# Shaping a minibinder for archaeal ribosomal protein L18e

Our starting design is a 71-residue minibinder that lays a helix across a largely nonpolar face of its target and pairs its third strand with the target's C-terminal segment. That target is the archaeal 50S ribosomal protein L18e. All structures and outcomes here are computed, and none has been checked by experiment.

Target sequence: MTKTNKEVLQMITNLKNMESKLISRVADEISRTGKKGREVNLTRLNRFTKENETIIVPGKVLGGGDIDHKITISALKFSRGALSKLEKSGSKIVPLYELMKEPVQGKKIRIIG

Starting design: SKEEVMALIGRIALLRAIEIALQGLDDLEEVIETQTFTDKAGNEYTMVFSVIREGDSDWFEANIKYRPANQ

Structure prediction before any mutation:
């Protein structure tokens, strides 16, 4: 292994440590609800999103209402009804770790906080 | 590899944007964060992102950009 390769490997290790600490901080923020949890139903998603938008819900997606366009969505939990209706709309349900694997350069991402 | 570094930087940027959205922006309409990483070989990697409140809602827009050292 060359010196340059070892230096890149060390940077990768440092970045993985940063990622791990940041995951922990995000989990803490999600758990630190002095407010009710982040829950959103399909009526709200349908009203506030447009086709092909990427949405992150750090909470639960509920099956109330309907959605008439496709989105890419990541959430902590989906009700069974929400899953069914999102699939019918052609929406892509993506675990956050899979969403993070795609290049995010120049990507607009909407987050419910 | 440099591809692996860029992927990690992208994930860190996304996680940080989520953290900012969860914390909220208080009275601010926008938070902009820039961070530069330099390896010992002198390659620089820059992460720039913004988190913007969509009106008075609990929705936020994150715009993420990052570059390898030779951009």

On the binder's helix, L8, I12 and L15 meet a patch formed by target L15, M18, L22 and I23, while binder R11 and E19 form salt bridges with target E19 and R25, respectively. We compare each mutant of the binder with the best design so far, which we call the reference.

## 1. E19D

Binder E19, on the helix, lies against target R25 and forms a salt bridge with it. Would you expect E19D to destabilise the complex?

Yes, the complex is predicted to be less stable, so we keep glutamate. Aspartate still pairs with R25, but binder Q23 no longer rests on target E29. Perhaps the shorter acid holds its partner only at some cost to the neighbouring fit.

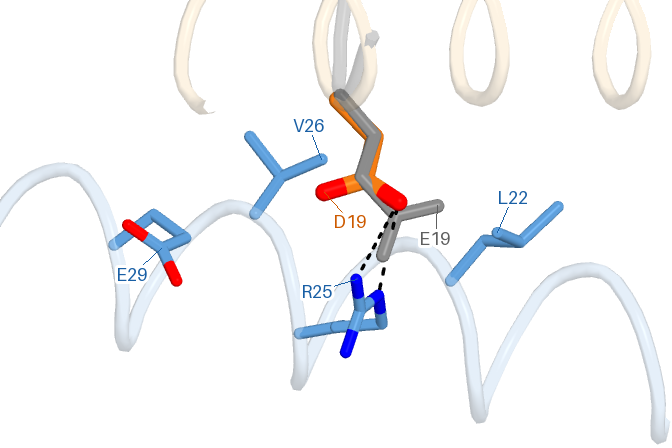
E19D is shown with the old side chain in gray, the new one in orange, and target L22, R25, V26 and E29 in blue. Here and below, any dashes link polar atoms that lie close in one sampled model; the description keeps to bonds found in a majority of the models.

## 2. E61F

Binder E61, on the third strand, rests against target K108. With E61F, would the binder hold on more firmly?

Yes, more firmly in the prediction, and this mutant becomes the reference. Yet F61 only grazes target I109 and R110, and binder D58 loses its salt bridge to target R44. The contacts do not explain the gain.

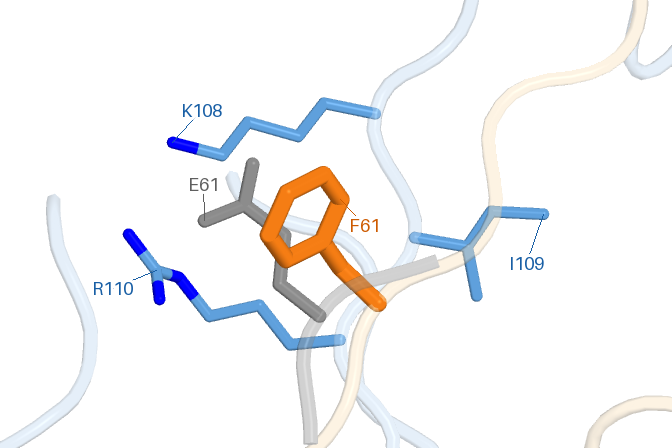
E61F is shown beside target K108, I109 and R110.

## 3. F61Q

Binder F61 makes only that glancing contact with target I109 and R110. Does F61Q give us a better or a worse binder?

A worse one, as modelled, so phenylalanine stays. Q61 settles against target K108, much as glutamate did. In this setting the aromatic residue fares better than either polar one, and simply touching K108 appears to offer little.

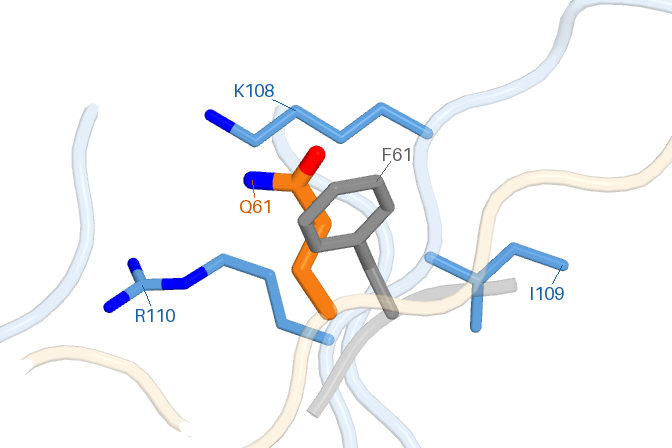
F61Q is shown with target K108, I109 and R110.

## 4. D58Y

Binder D58, early in the third strand, shares a backbone hydrogen bond with target G113. Does D58Y hurt binding?

No, it is predicted to help, and the mutation joins E61F in the reference. The backbone of Y58 bonds to target I111, originally the partner of binder F60. Binder S57, A62 and V5 also gain contact with target I112, V104 and L15, respectively. The strand seems to slide into a new register, which may matter more than any contact by the tyrosine ring.

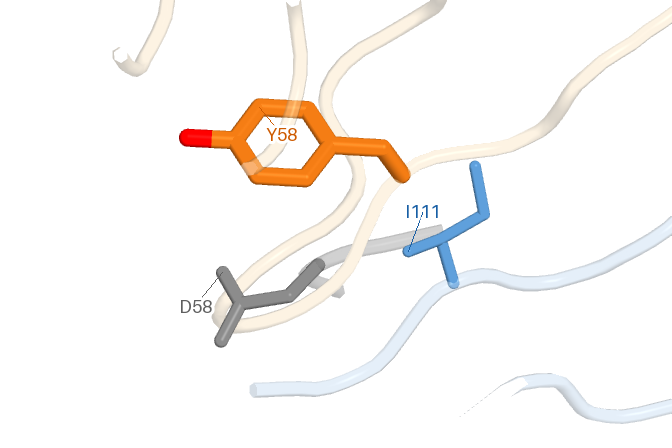
D58Y is shown near target I111, with the old binder superimposed on the new pose.

## 5. L15E

Binder L15, in the middle of the helix, nestles against target L22, I23 and M100. Can you tell me what L15E does to affinity?

It sharply lowers predicted affinity, and we keep leucine. The glutamate trades those partners for target M18, the binder shifts position, and binder E4 and V5 lose packing against the target. The likely cause is that a charge is costly to bury among nonpolar side chains.

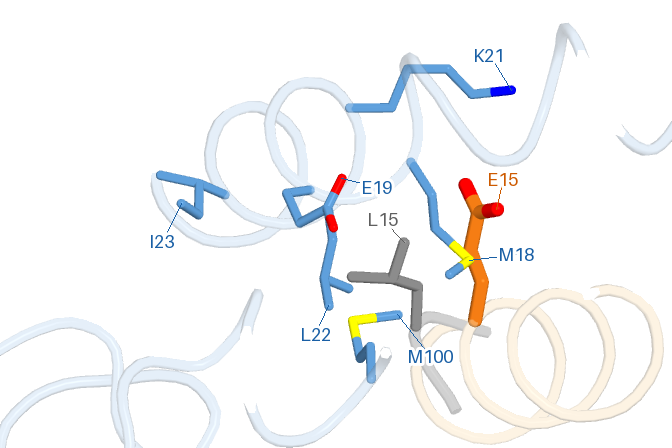
L15E is shown among target M18, E19, K21, L22, I23 and M100.

## 6. Q23R

Binder Q23, at the end of the helix, touches target E29. Would Q23R strengthen the binder's grip?

No, computed binding stays roughly where it was, and the reference stands. Arginine forms a salt bridge with E29, while binder V5 loses contact with target L15. A charge pair at the rim may earn little because water already accommodates both partners.

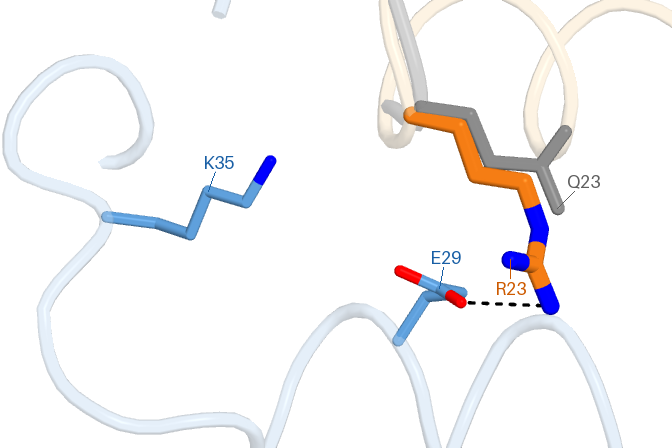
Q23R is shown with target E29 and K35.

## 7. E4F

Binder E4, near the start of the helix, lies on target I12 and forms a salt bridge with target K16. Would you expect E4F to destabilise the complex?

No, the prediction is a more stable complex, so E4F enters the reference. The ring lies against both I12 and K16. Nearby packing rearranges: binder L8 exchanges target I12 for target E19, and binder V5 and R11 each give up some contact. Covering the isoleucine and the lysine's hydrocarbon stem probably outweighs an exposed salt bridge.

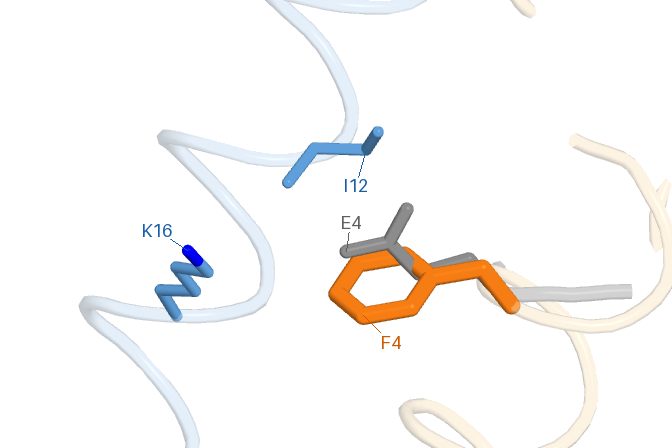
E4F is shown beside target I12 and K16.

## 8. F61E

In the present reference, binder F61 leans on target K108. If F61E restores the original residue, does the binder hold on more firmly?

No, it is expected to hold about as firmly as before, and F61 is retained. Glutamate touches K108 and forms a salt bridge with it, while binder Q23 gains a hydrogen bond to target E29. Phenylalanine's earlier advantage thus seems to depend on context, perhaps because the shifted strand lets glutamate pair with the lysine.

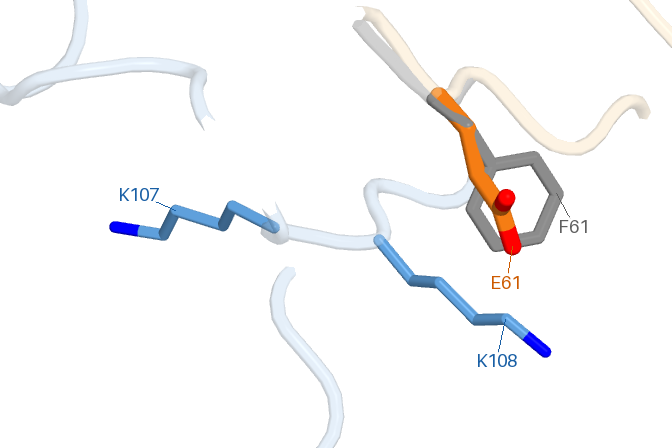
F61E is shown with target K107 and K108.

## 9. T46K

Binder T46, on the second strand, has no lasting contact with the target. Would you judge that T46K makes a better or a worse binder?

Neither: the two are comparable in the prediction, and we keep threonine. Lysine also finds no steady partner, although binder Q23 gains a hydrogen bond to target E29. Position 46 probably lies too far from the interface to matter much.

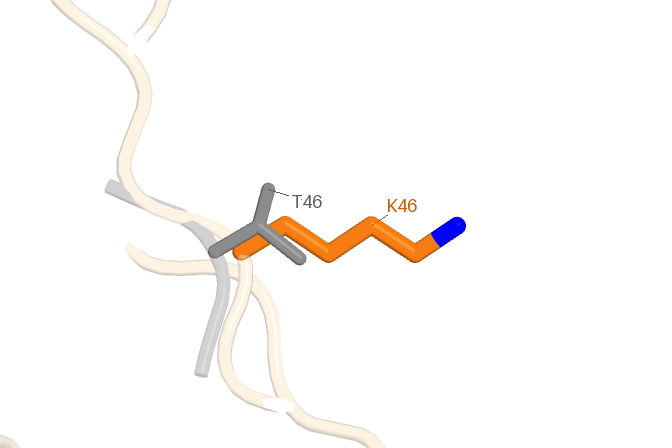
T46K is shown with no target residue near enough to draw.

## 10. I9L

Binder I9, on the helix, sits against target L15. Does I9L hurt binding?

No, modelled binding is essentially unchanged, and isoleucine stays. Leucine meets the same target residue, and farther along binder L22 picks up a backbone hydrogen bond to target R38. Either nonpolar isomer apparently fills this spot.

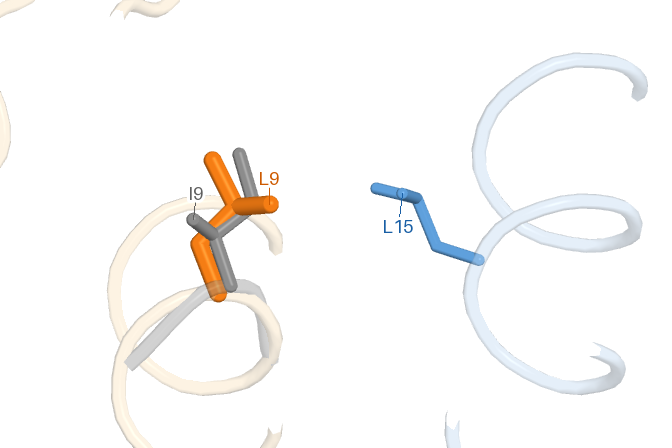
I9L is shown next to target L15.

## 11. L22R

Binder L22, late in the helix, contacts target E29, I30, R38 and P58 and makes a backbone hydrogen bond to target K35. What does L22R do to affinity?

It leaves predicted affinity about level, so leucine remains. Arginine keeps E29 and P58 and hydrogen-bonds to the backbone of target G113, while binder L15 reaches target V26. However, it gives up I30 and K35 and brings its charge near the positive R38. Gains and losses plausibly cancel.

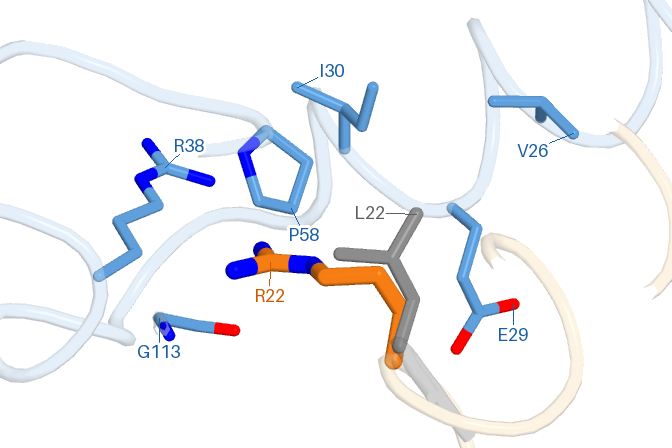
L22R is shown among target V26, E29, I30, R38, P58 and G113.

## 12. A41R

Binder A41, in a loop, just brushes target E7. Would A41R tighten the grip?

No, the computed grip is much the same, and the mutation is not kept. Arginine lies against E7 without forming a salt bridge, and binder L22 and Q23 gain hydrogen bonds to target R38 and E29, respectively. Such peripheral contacts may be too exposed to add much.

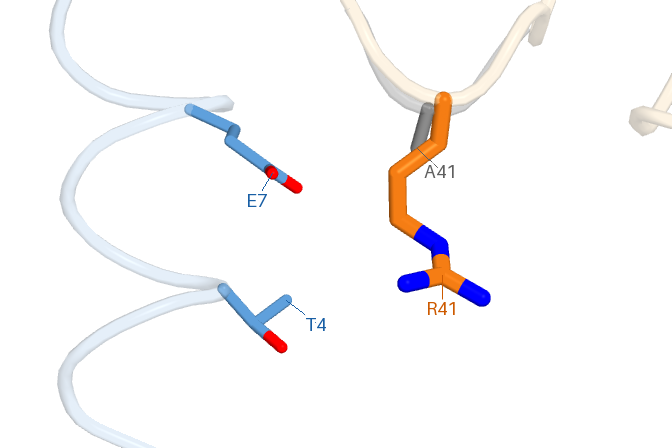
A41R is shown with target T4 and E7.

## 13. E54Q

Binder E54, on the second strand, forms a salt bridge with target R110. Should we expect E54Q to destabilise the complex?

No, predicted stability holds about steady, and the reference is unchanged. Glutamine loses the bridge and has no consistent target contact, which suggests that this charge pair contributes little.

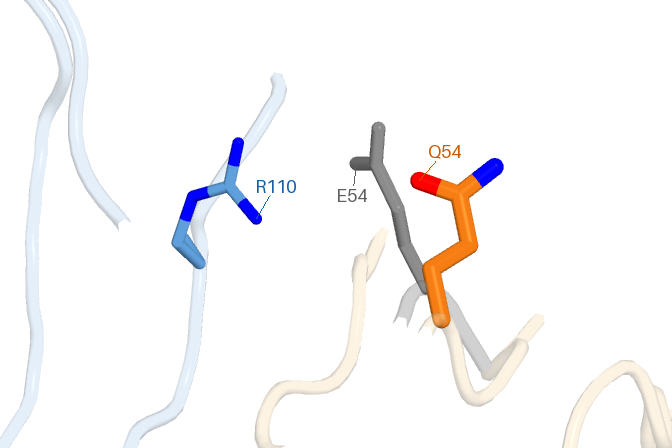
E54Q is shown near target R110.

## 14. D56Q

Binder D56, in the loop before the third strand, forms a salt bridge with target R44 and touches target F48. With D56Q, would the binder hold on more firmly?

No, about as firmly as before in the model, so aspartate stays. Glutamine keeps the F48 contact but drops the bridge. This charge pair also appears dispensable.

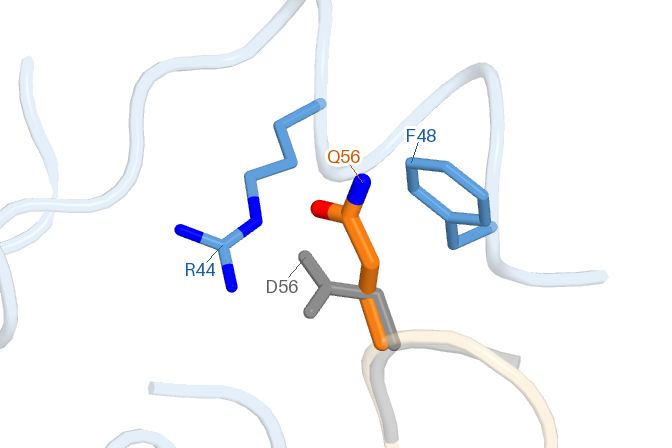
D56Q is shown beside target R44 and F48.

## 15. A41K

We return to binder A41 and its faint loop contact with target E7. Is the A41K mutant a better or a worse binder?

Neither, according to the prediction, and alanine remains. Lysine rests on target T4 and forms no bridge with E7. Since arginine makes no clear difference either, a positive charge here seems to offer little.

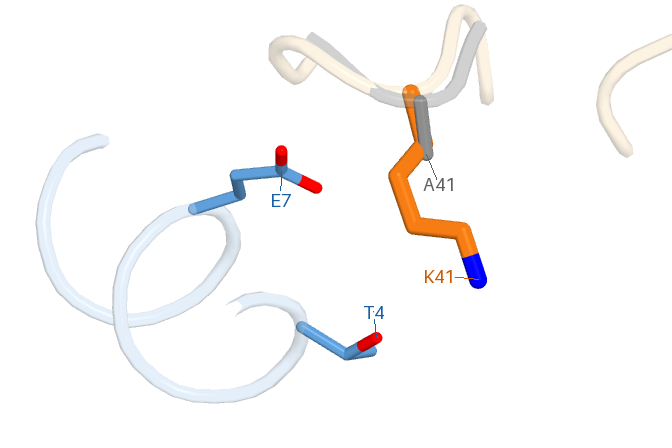
A41K is shown with target T4 and E7.

## 16. F60W

Binder F60, on the third strand, fits against target V104 and I109 and pairs its backbone with that of I109. Would F60W strengthen the grip?

No, the predicted grip weakens, and we keep phenylalanine. Tryptophan preserves the packing and backbone bond with I109 but exchanges V104 for target K107, while binder D56 loses contact with target F48. The larger ring probably fits this nonpolar site less well.

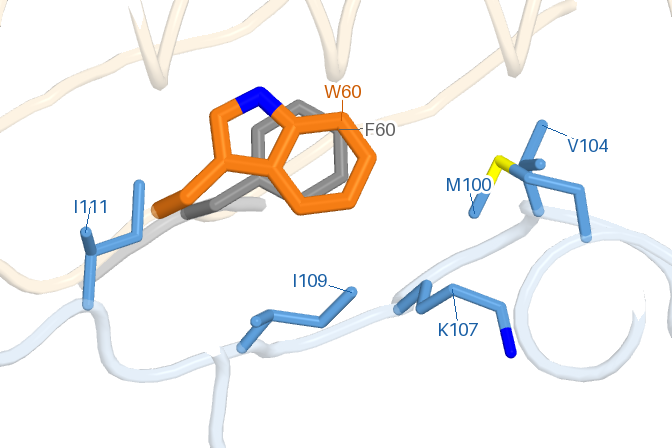
F60W is shown among target M100, V104, K107, I109 and I111.

## What this target wants from a binder

The best design overall carries E4F, D58Y and E61F. Its interface is modelled with confidence and is predicted to be far better than the starting one.

Final design: SKEFVMALIGRIALLRAIEIALQGLDDLEEVIETQTFTDKAGNEYTMVFSVIREGDSYWFFANIKYRPANQ

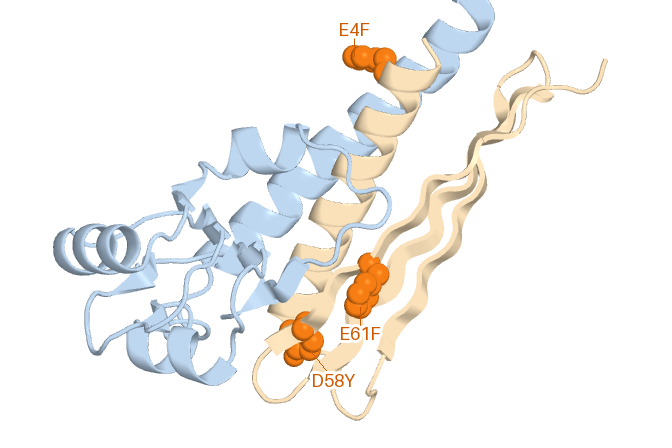
The final complex is shown with the target in pale blue, the binder in pale orange, and the changed side chains F4, Y58 and F61 as orange spheres.

The predictions favor a helix with a nonpolar face. Binder position 15 should stay hydrophobic against target L22, I23 and M100, position 4 does better with phenylalanine than glutamate over target I12 and K16, and position 9 accepts isoleucine or leucine. Opposite target R25, binder position 19 prefers glutamate to the shorter aspartate.

They also favor a strand paired with target I109 and I111, with tyrosine at binder position 58 and phenylalanine at 60. Phenylalanine suits position 61, although glutamate does comparably once Y58 and F4 are present.

Adding positive charge at binder positions 22, 23, 41 or 46, or removing the acid at 54 or 56, changes predicted binding little when done singly. The things to avoid are a shorter acid at 19, a bulkier ring at 60, glutamine at 61 (at least alongside D58) and, above all, a negative charge at 15.